# Side-chain swaps in a nanobody against a Lactobacillus signaling protein

The target was a signaling protein from *Lactobacillus delbrueckii*, or possibly one domain of it. Its binding site spanned strands, loops and helical residues, and presented a mixture of aromatic, aliphatic and polar side chains.

Target sequence: MQEKEELKQYLIDHLDEAIEKHYLQVYYQPVIRTLTGRLCGAEALIRWIDPVKGFLSPDDFSPLFEEMNLSYKVDRYVIQEVTQGLRGRIDKGILQ

Starting nanobody sequence: QVQLVETGGGLVQPGGSLRLSCAASGFNFDDYNFGWARQVPGKGLEWVSYILDNGFTIYQDSVKGRFTISRDNAKSTVYLQMNSLKPEDTAVYYCATHSPYSDSLGEDVSWGQGTQVTVSS

In silico complex, binder last:
Amino acid sequence: MQEKEELKQYLIDHLDEAIEKHYLQVYYQPVIRTLTGRLCGAEALIRWIDPVKGFLSPDDFSPLFEEMNLSYKVDRYVIQEVTQGLRGRIDKGILQ
Amino acid sequence: QVQLVETGGGLVQPGGSLRLSCAASGFNFDDYNFGWARQVPGKGLEWVSYILDNGFTIYQDSVKGRFTISRDNAKSTVYLQMNSLKPEDTAVYYCATHSPYSDSLGEDVSWGQGTQVTVSS
Repeated sequence: MQEKEELKQYLIDHLDEAIEKHYLQVYYQPVIRTLTGRLCGAEALIRWIDPVKGFLSPDDFSPLFEEMNLSYKVDRYVIQEVTQGLRGRIDKGILQ
Repeated sequence: QVQLVETGGGLVQPGGSLRLSCAASGFNFDDYNFGWARQVPGKGLEWVSYILDNGFTIYQDSVKGRFTISRDNAKSTVYLQMNSLKPEDTAVYYCATHSPYSDSLGEDVSWGQGTQVTVSS
């Protein structure tokens, strides 16, 4: 209980740093048709890899930032990362 | 099945160096993020460093400048080069990995069995 409230405060206090230092990362998961095995698109995934808190789940931060009206910072970061050229697509060979 | 095996631990004097290795198998190494965590006796687990699938690295402040994480995708191995070791670096060091594509982040962290590092005169 106390640890969860401390995590919420940490996330609020460190969101700007996570954006600036790229602790937030954007990944692209290929969408494959289960029955055919064919690629049908890509889904953008947001991950927070934190130097203190470790691998954070979106379930830890997305509802919090919606509640606190901070989601626009994450959304803006994602758009910026997508427009700058997408290491996930290059690394996966999905779209060259 | 995901398997992680740490090696390279041991006893070293303060100021010395060690290189830890984490050999990985059972999954597509290139797509995974890796981290090193440590547990000091009587204390909780603390993260030390990460290397992401794209090569991006993250360090906790107490090890910046002393530790270097790297990966060799051809050998499916992650390394932690530890220089200027201090007695407070004494811990069991664990290699950890997760897929950024997993539906259940945090719960899908896989751990090695750990390797002991002891920094003492």

Residues were numbered sequentially along each chain, without an antibody numbering scheme. Each mutant was compared with its parent, the best design up to that point. All structures and binding effects were computed, and only experiments could confirm them.

## Aspartate 31 to glutamine and glycine 106 to tryptophan

Swapping aspartate 31 to glutamine and glycine 106 to tryptophan left predicted binding about the same. Position 31, in CDR1, made no lasting contact with either side chain. In CDR3, Gly106 had only grazed target Phe55, whereas tryptophan lay against target Arg47, Ile49, Phe55 and Leu56 and hydrogen-bonded to the Leu56 backbone. Binder Asp103 gained a salt bridge to target Arg47, while binder Tyr50 lost contact with target Pro51. The contacts did not explain why these additions brought no benefit, and the parent was kept.

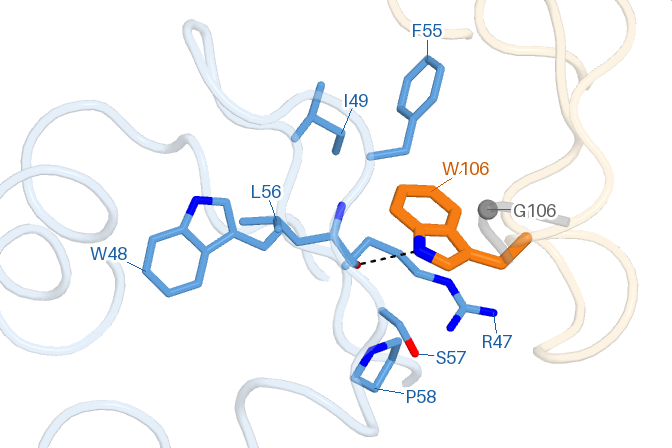
Glycine 106 to tryptophan near target Arg47, Ile49, Phe55 and Leu56, with the parent laid onto the new pose (old side chain gray, new orange, target blue). The close-ups each come from a single predicted structure, whose polar contacts are dashed; only those that persist from model to model count as bonds in the text.

## Leucine 105 to asparagine and glutamate 107 to lysine

Changing leucine 105 to asparagine and glutamate 107 to lysine, both in CDR3, gave a predicted gain. Leu105 had rested against target Arg47, Ser57 and Pro58; asparagine kept the Pro58 contact and hydrogen-bonded to target Asp59. Glu107 had lacked a stable partner, but lysine formed a salt bridge with the same aspartate. Complementing this acidic residue probably helped, although neither swap was tested alone. The mutant became the parent.

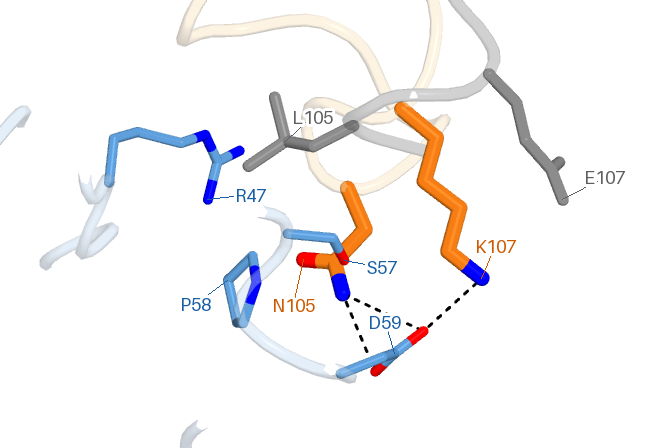
Leucine 105 to asparagine and glutamate 107 to lysine beside target Arg47, Ser57, Pro58 and Asp59, with the parent laid onto the new pose.

## Tyrosine 101 to serine

With tyrosine 101 changed to serine, predicted binding was much weaker. The CDR3 tyrosine had leaned on Tyr27, in a target strand. Serine made no persistent contact, and the nanobody adopted a different pose, suggesting that the ring had helped to orient it. The swap was dropped.

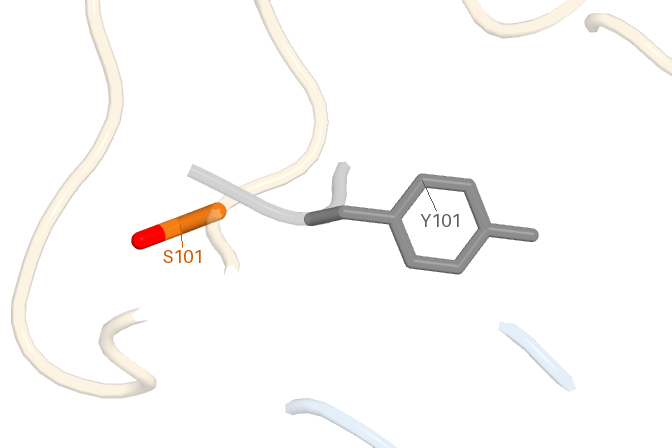
Tyrosine 101 to serine, with the parent laid onto the new pose and no target residue near enough to draw.

## Phenylalanine 56 to asparagine and glycine 106 to serine

Swapping phenylalanine 56 to asparagine and glycine 106 to serine caused a large predicted loss. In the parent, Phe56 of CDR2 had contacted target His22, and Gly106 had brushed target Arg47. The mutant could not be placed reliably and was discarded. Lost aromatic packing or a disturbed CDR3 conformation could have been responsible.

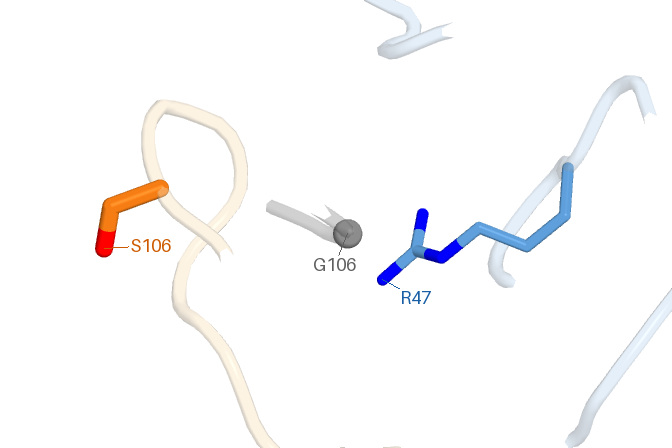
Glycine 106 to serine near target Arg47, with the mutant laid onto the parent's pose.

## Aspartate 53 to threonine

The swap of aspartate 53 to threonine sharply lowered predicted affinity. This CDR2 aspartate had hydrogen-bonded to target Tyr27, and no dependable complex was modelled without it. A neutral, branched side chain may have been a poor substitute for the carboxylate as an acceptor. Asp53 was retained.

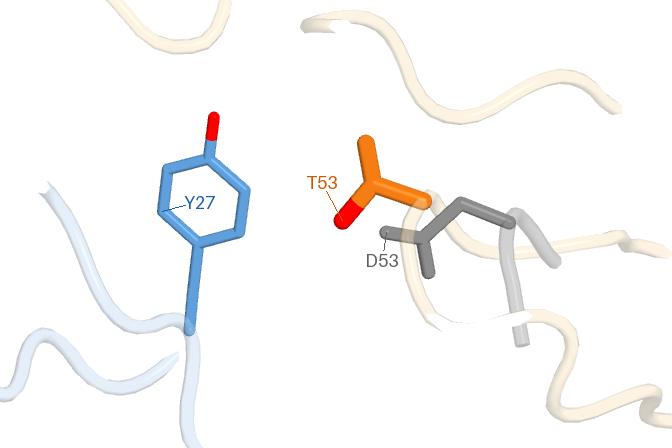
Aspartate 53 to threonine beside target Tyr27.

## Tyrosine 50 to tryptophan and glycine 106 to leucine

Combining tyrosine 50 to tryptophan with glycine 106 to leucine made predicted binding far weaker. Tyr50, in CDR2, had nestled against target loop residues Ile49, Asp50, Pro51, Gly54 and Phe55, hydrogen-bonding to the Asp50 and Gly54 backbone. Gly106 had scarcely reached target Arg47. The mutant's pose was uncertain, so crowding by either larger side chain remained only a possible cause. Neither swap was kept.

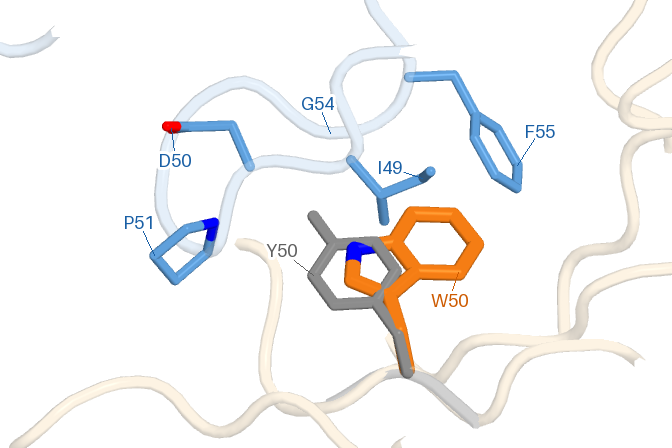
Tyrosine 50 to tryptophan among target Ile49, Asp50, Pro51, Gly54 and Phe55.

## Asparagine 33 to leucine

Changing asparagine 33 to leucine raised predicted affinity. This CDR1 position gave up a hydrogen bond to target Tyr27 and instead packed against target Ile49 and Phe55, while binder Val109 lost its contact with Phe55. Covering these hydrophobic side chains was apparently worth more than the polar interaction. Leu33 was carried forward.

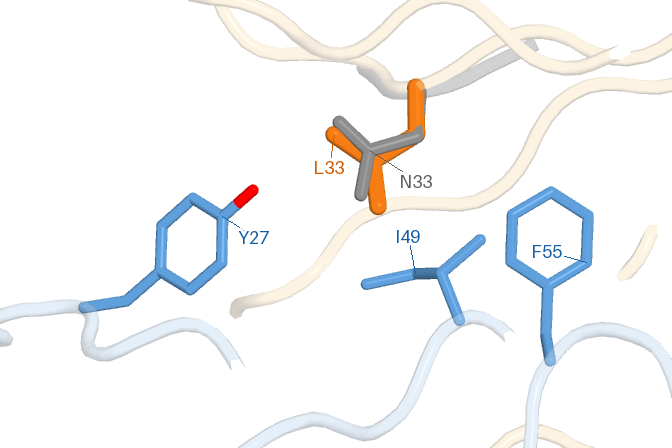
Asparagine 33 to leucine with target Tyr27, Ile49 and Phe55.

## Tyrosine 101 to phenylalanine

Swapping tyrosine 101 to phenylalanine made little difference to predicted binding. The ring stayed against target Tyr27 and also reached target Ile90 and Asp91. Taken with the serine mutant, this suggested that the ring mattered more than its hydroxyl. The parent kept its tyrosine.

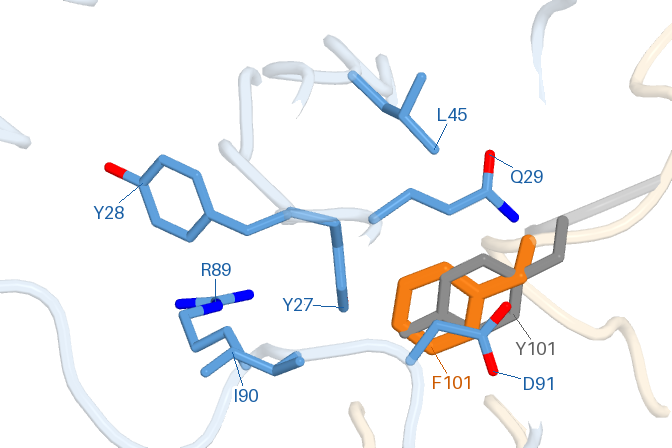
Tyrosine 101 to phenylalanine amid target residues including Tyr27, Ile90 and Asp91.

## Aspartate 53 to glutamate

Aspartate 53 to glutamate produced a large predicted loss. Asp53 had both touched and hydrogen-bonded to target Tyr27, whereas the mutant had no convincing placement and was set aside. Since glutamate preserved the charge and added only a methylene group, the position of the carboxylate seemed to matter.

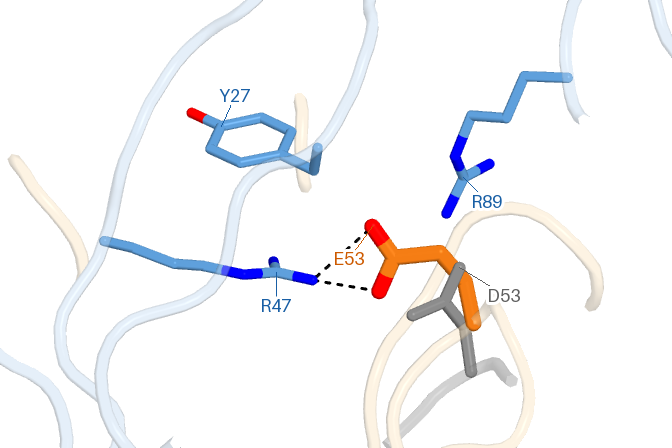
Aspartate 53 to glutamate near target Tyr27, Arg47 and Arg89.

## Leucine 33 to serine

When leucine 33 was swapped to serine, predicted affinity fell steeply. No trustworthy pose emerged, but a small polar side chain presumably could neither cover target Ile49 and Phe55, as leucine had, nor reach target Tyr27, as asparagine had. Leucine stayed.

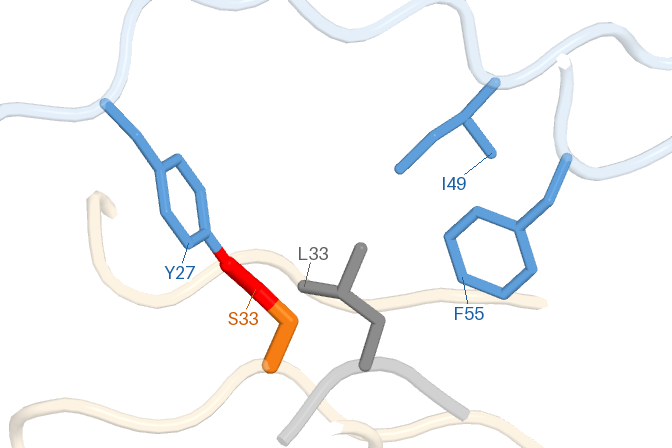
Leucine 33 to serine beside target Tyr27, Ile49 and Phe55.

## Proline 100 to tyrosine

Changing proline 100 to tyrosine greatly weakened predicted binding. The CDR3 proline had sat against target Tyr27, its backbone hydrogen-bonded to target Arg47. The mutant could not be positioned with confidence and was not pursued. Tyrosine may have been too bulky, or may have removed a backbone constraint that shaped the loop.

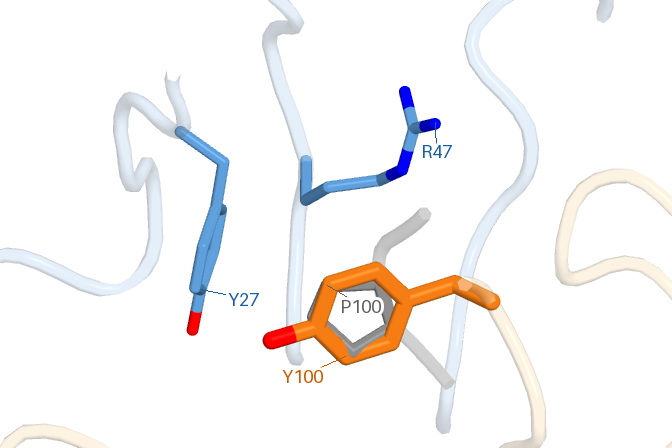
Proline 100 to tyrosine near target Tyr27 and Arg47, with the mutant laid onto the parent's pose.

## Serine 102 to aspartate

Serine 102 to aspartate left predicted affinity essentially unchanged. Both side chains at this CDR3 position made only glancing contact with target Arg47, and the added negative charge formed no salt bridge. The parent was retained.

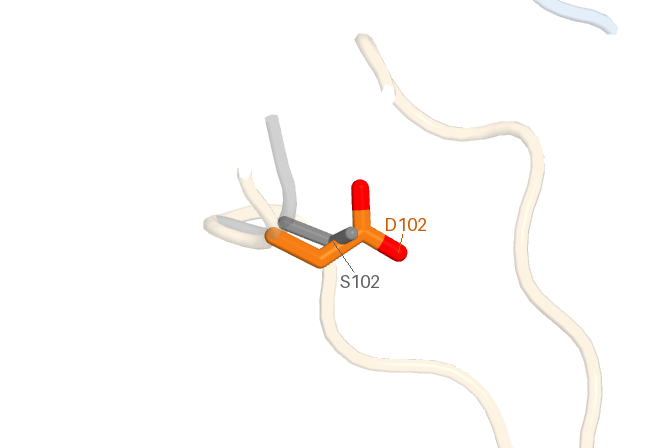
Serine 102 to aspartate, with no target residue close enough to draw.

## Tyrosine 50 to leucine and tyrosine 101 to histidine

Together, tyrosine 50 to leucine and tyrosine 101 to histidine were roughly neutral for predicted binding. Leu50 still met target Ile49 and Phe55 but lost the other loop contacts, including the backbone hydrogen bonds. His101 kept a ring against target Tyr27. The hydrogen bonds therefore seemed dispensable, although one swap could have offset the other. Neither was adopted.

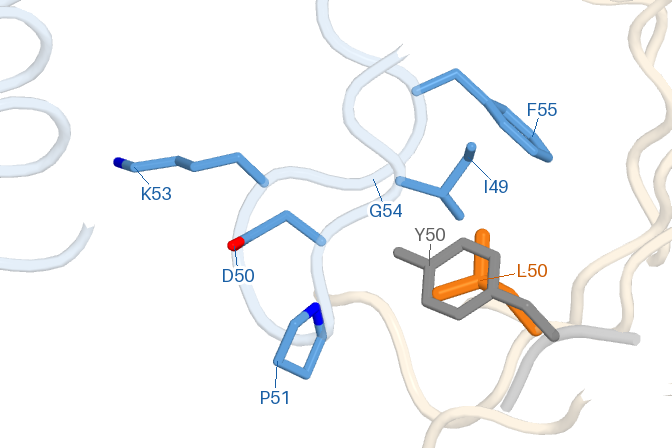
Tyrosine 50 to leucine against the target loop, including Ile49, Pro51 and Phe55.

## Tyrosine 50 to phenylalanine

After the swap of tyrosine 50 to phenylalanine, predicted binding was stronger. The ring preserved the packing against target Ile49, Asp50, Pro51, Gly54 and Phe55, and only the backbone hydrogen bonds disappeared. Those bonds may not have repaid the cost of stripping water from the hydroxyl. This mutant became the parent.

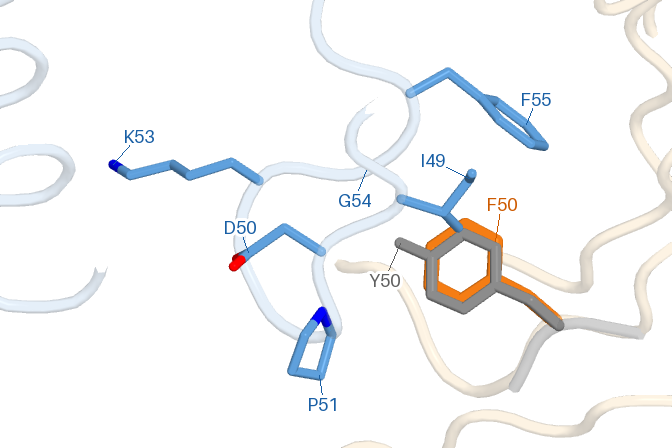
Tyrosine 50 to phenylalanine beside target Ile49, Asp50, Pro51, Lys53, Gly54 and Phe55.

## Leucine 52 to arginine

Swapping leucine 52 to arginine in CDR2 led to much lower predicted affinity. Leucine had lain against target Gln25 and Ile49. Arginine hydrogen-bonded to target Gln25 and the Val26 backbone and pressed against Tyr27, while binder Phe56 and Tyr101 gained packing contacts. However, binder Asp53 lost both its hydrogen bond and its packing with target Tyr27. This disruption, with the lost Ile49 contact, probably outweighed the additions, and the swap was rejected.

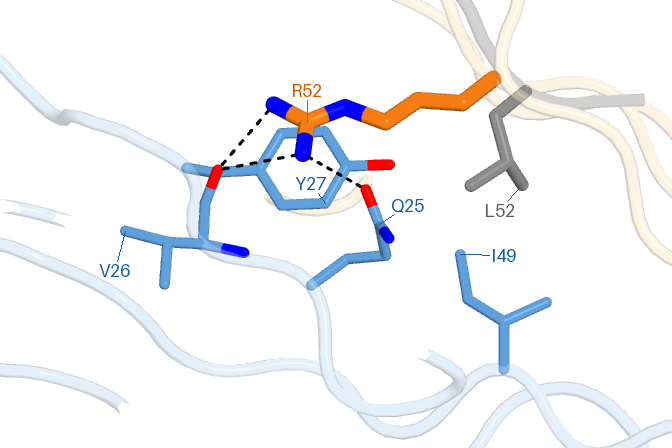
Leucine 52 to arginine among target Gln25, Val26, Tyr27 and Ile49.

## Proline 100 to aspartate

Proline 100 to aspartate brought a large predicted loss. The aspartate remained against target Tyr27 and formed a salt bridge with target Arg47. Binder Asp53 also paired with Arg47 but left Tyr27. Elsewhere, binder Leu33 reached target Arg47, binder Asn54 hydrogen-bonded to target Gln25, and binder Asn105 lost contact with target Pro58. The new interactions apparently could not replace proline's rigidity and the original role of Asp53, so Pro100 was kept.

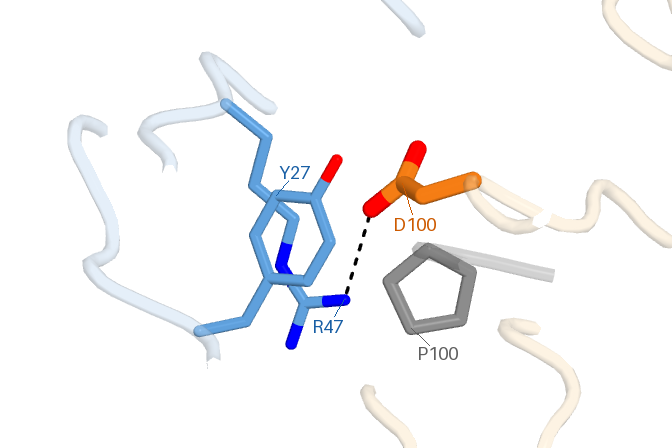
Proline 100 to aspartate beside target Tyr27 and Arg47.

## The final design and what the predictions favored

The best design combined asparagine 33 to leucine, tyrosine 50 to phenylalanine, leucine 105 to asparagine and glutamate 107 to lysine. Its predicted binding was far stronger than that of the starting nanobody, and its interface was modelled with moderate confidence.

Final nanobody sequence: QVQLVETGGGLVQPGGSLRLSCAASGFNFDDYLFGWARQVPGKGLEWVSFILDNGFTIYQDSVKGRFTISRDNAKSTVYLQMNSLKPEDTAVYYCATHSPYSDSNGKDVSWGQGTQVTVSS

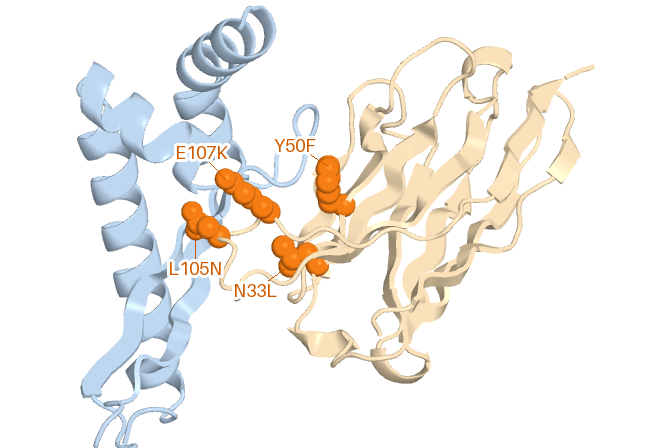
The final complex, with the target pale blue, the binder pale orange and the side chains that differ from the start as orange spheres.

The predictions favored hydrophobic cover for the target loop around Ile49 and Phe55, best supplied by leucine at binder position 33 and phenylalanine at 50, alongside Leu52. Binder Trp47, Ile58 and His98 also contacted this loop but were never varied.

Around target Tyr27, they favored aspartate at binder position 53, proline at 100 and an aromatic ring at 101. Near target Ser57 and Asp59, they preferred binder Asn105 and Lys107 as a pair. In the final model the asparagine hydrogen-bonded to both target residues, while the lysine lay against Ser57 without its earlier salt bridge.

The swaps to avoid were serine at binder position 33 or 101, arginine at 52, tyrosine or aspartate at 100, and even conservative replacement of Asp53. The pairs Asn56 with Ser106 and Trp50 with Leu106 were also disfavored. Extra contacts alone did not ensure a predicted gain: both mutants that added polar interactions while separating binder Asp53 from target Tyr27 had much weaker predicted binding.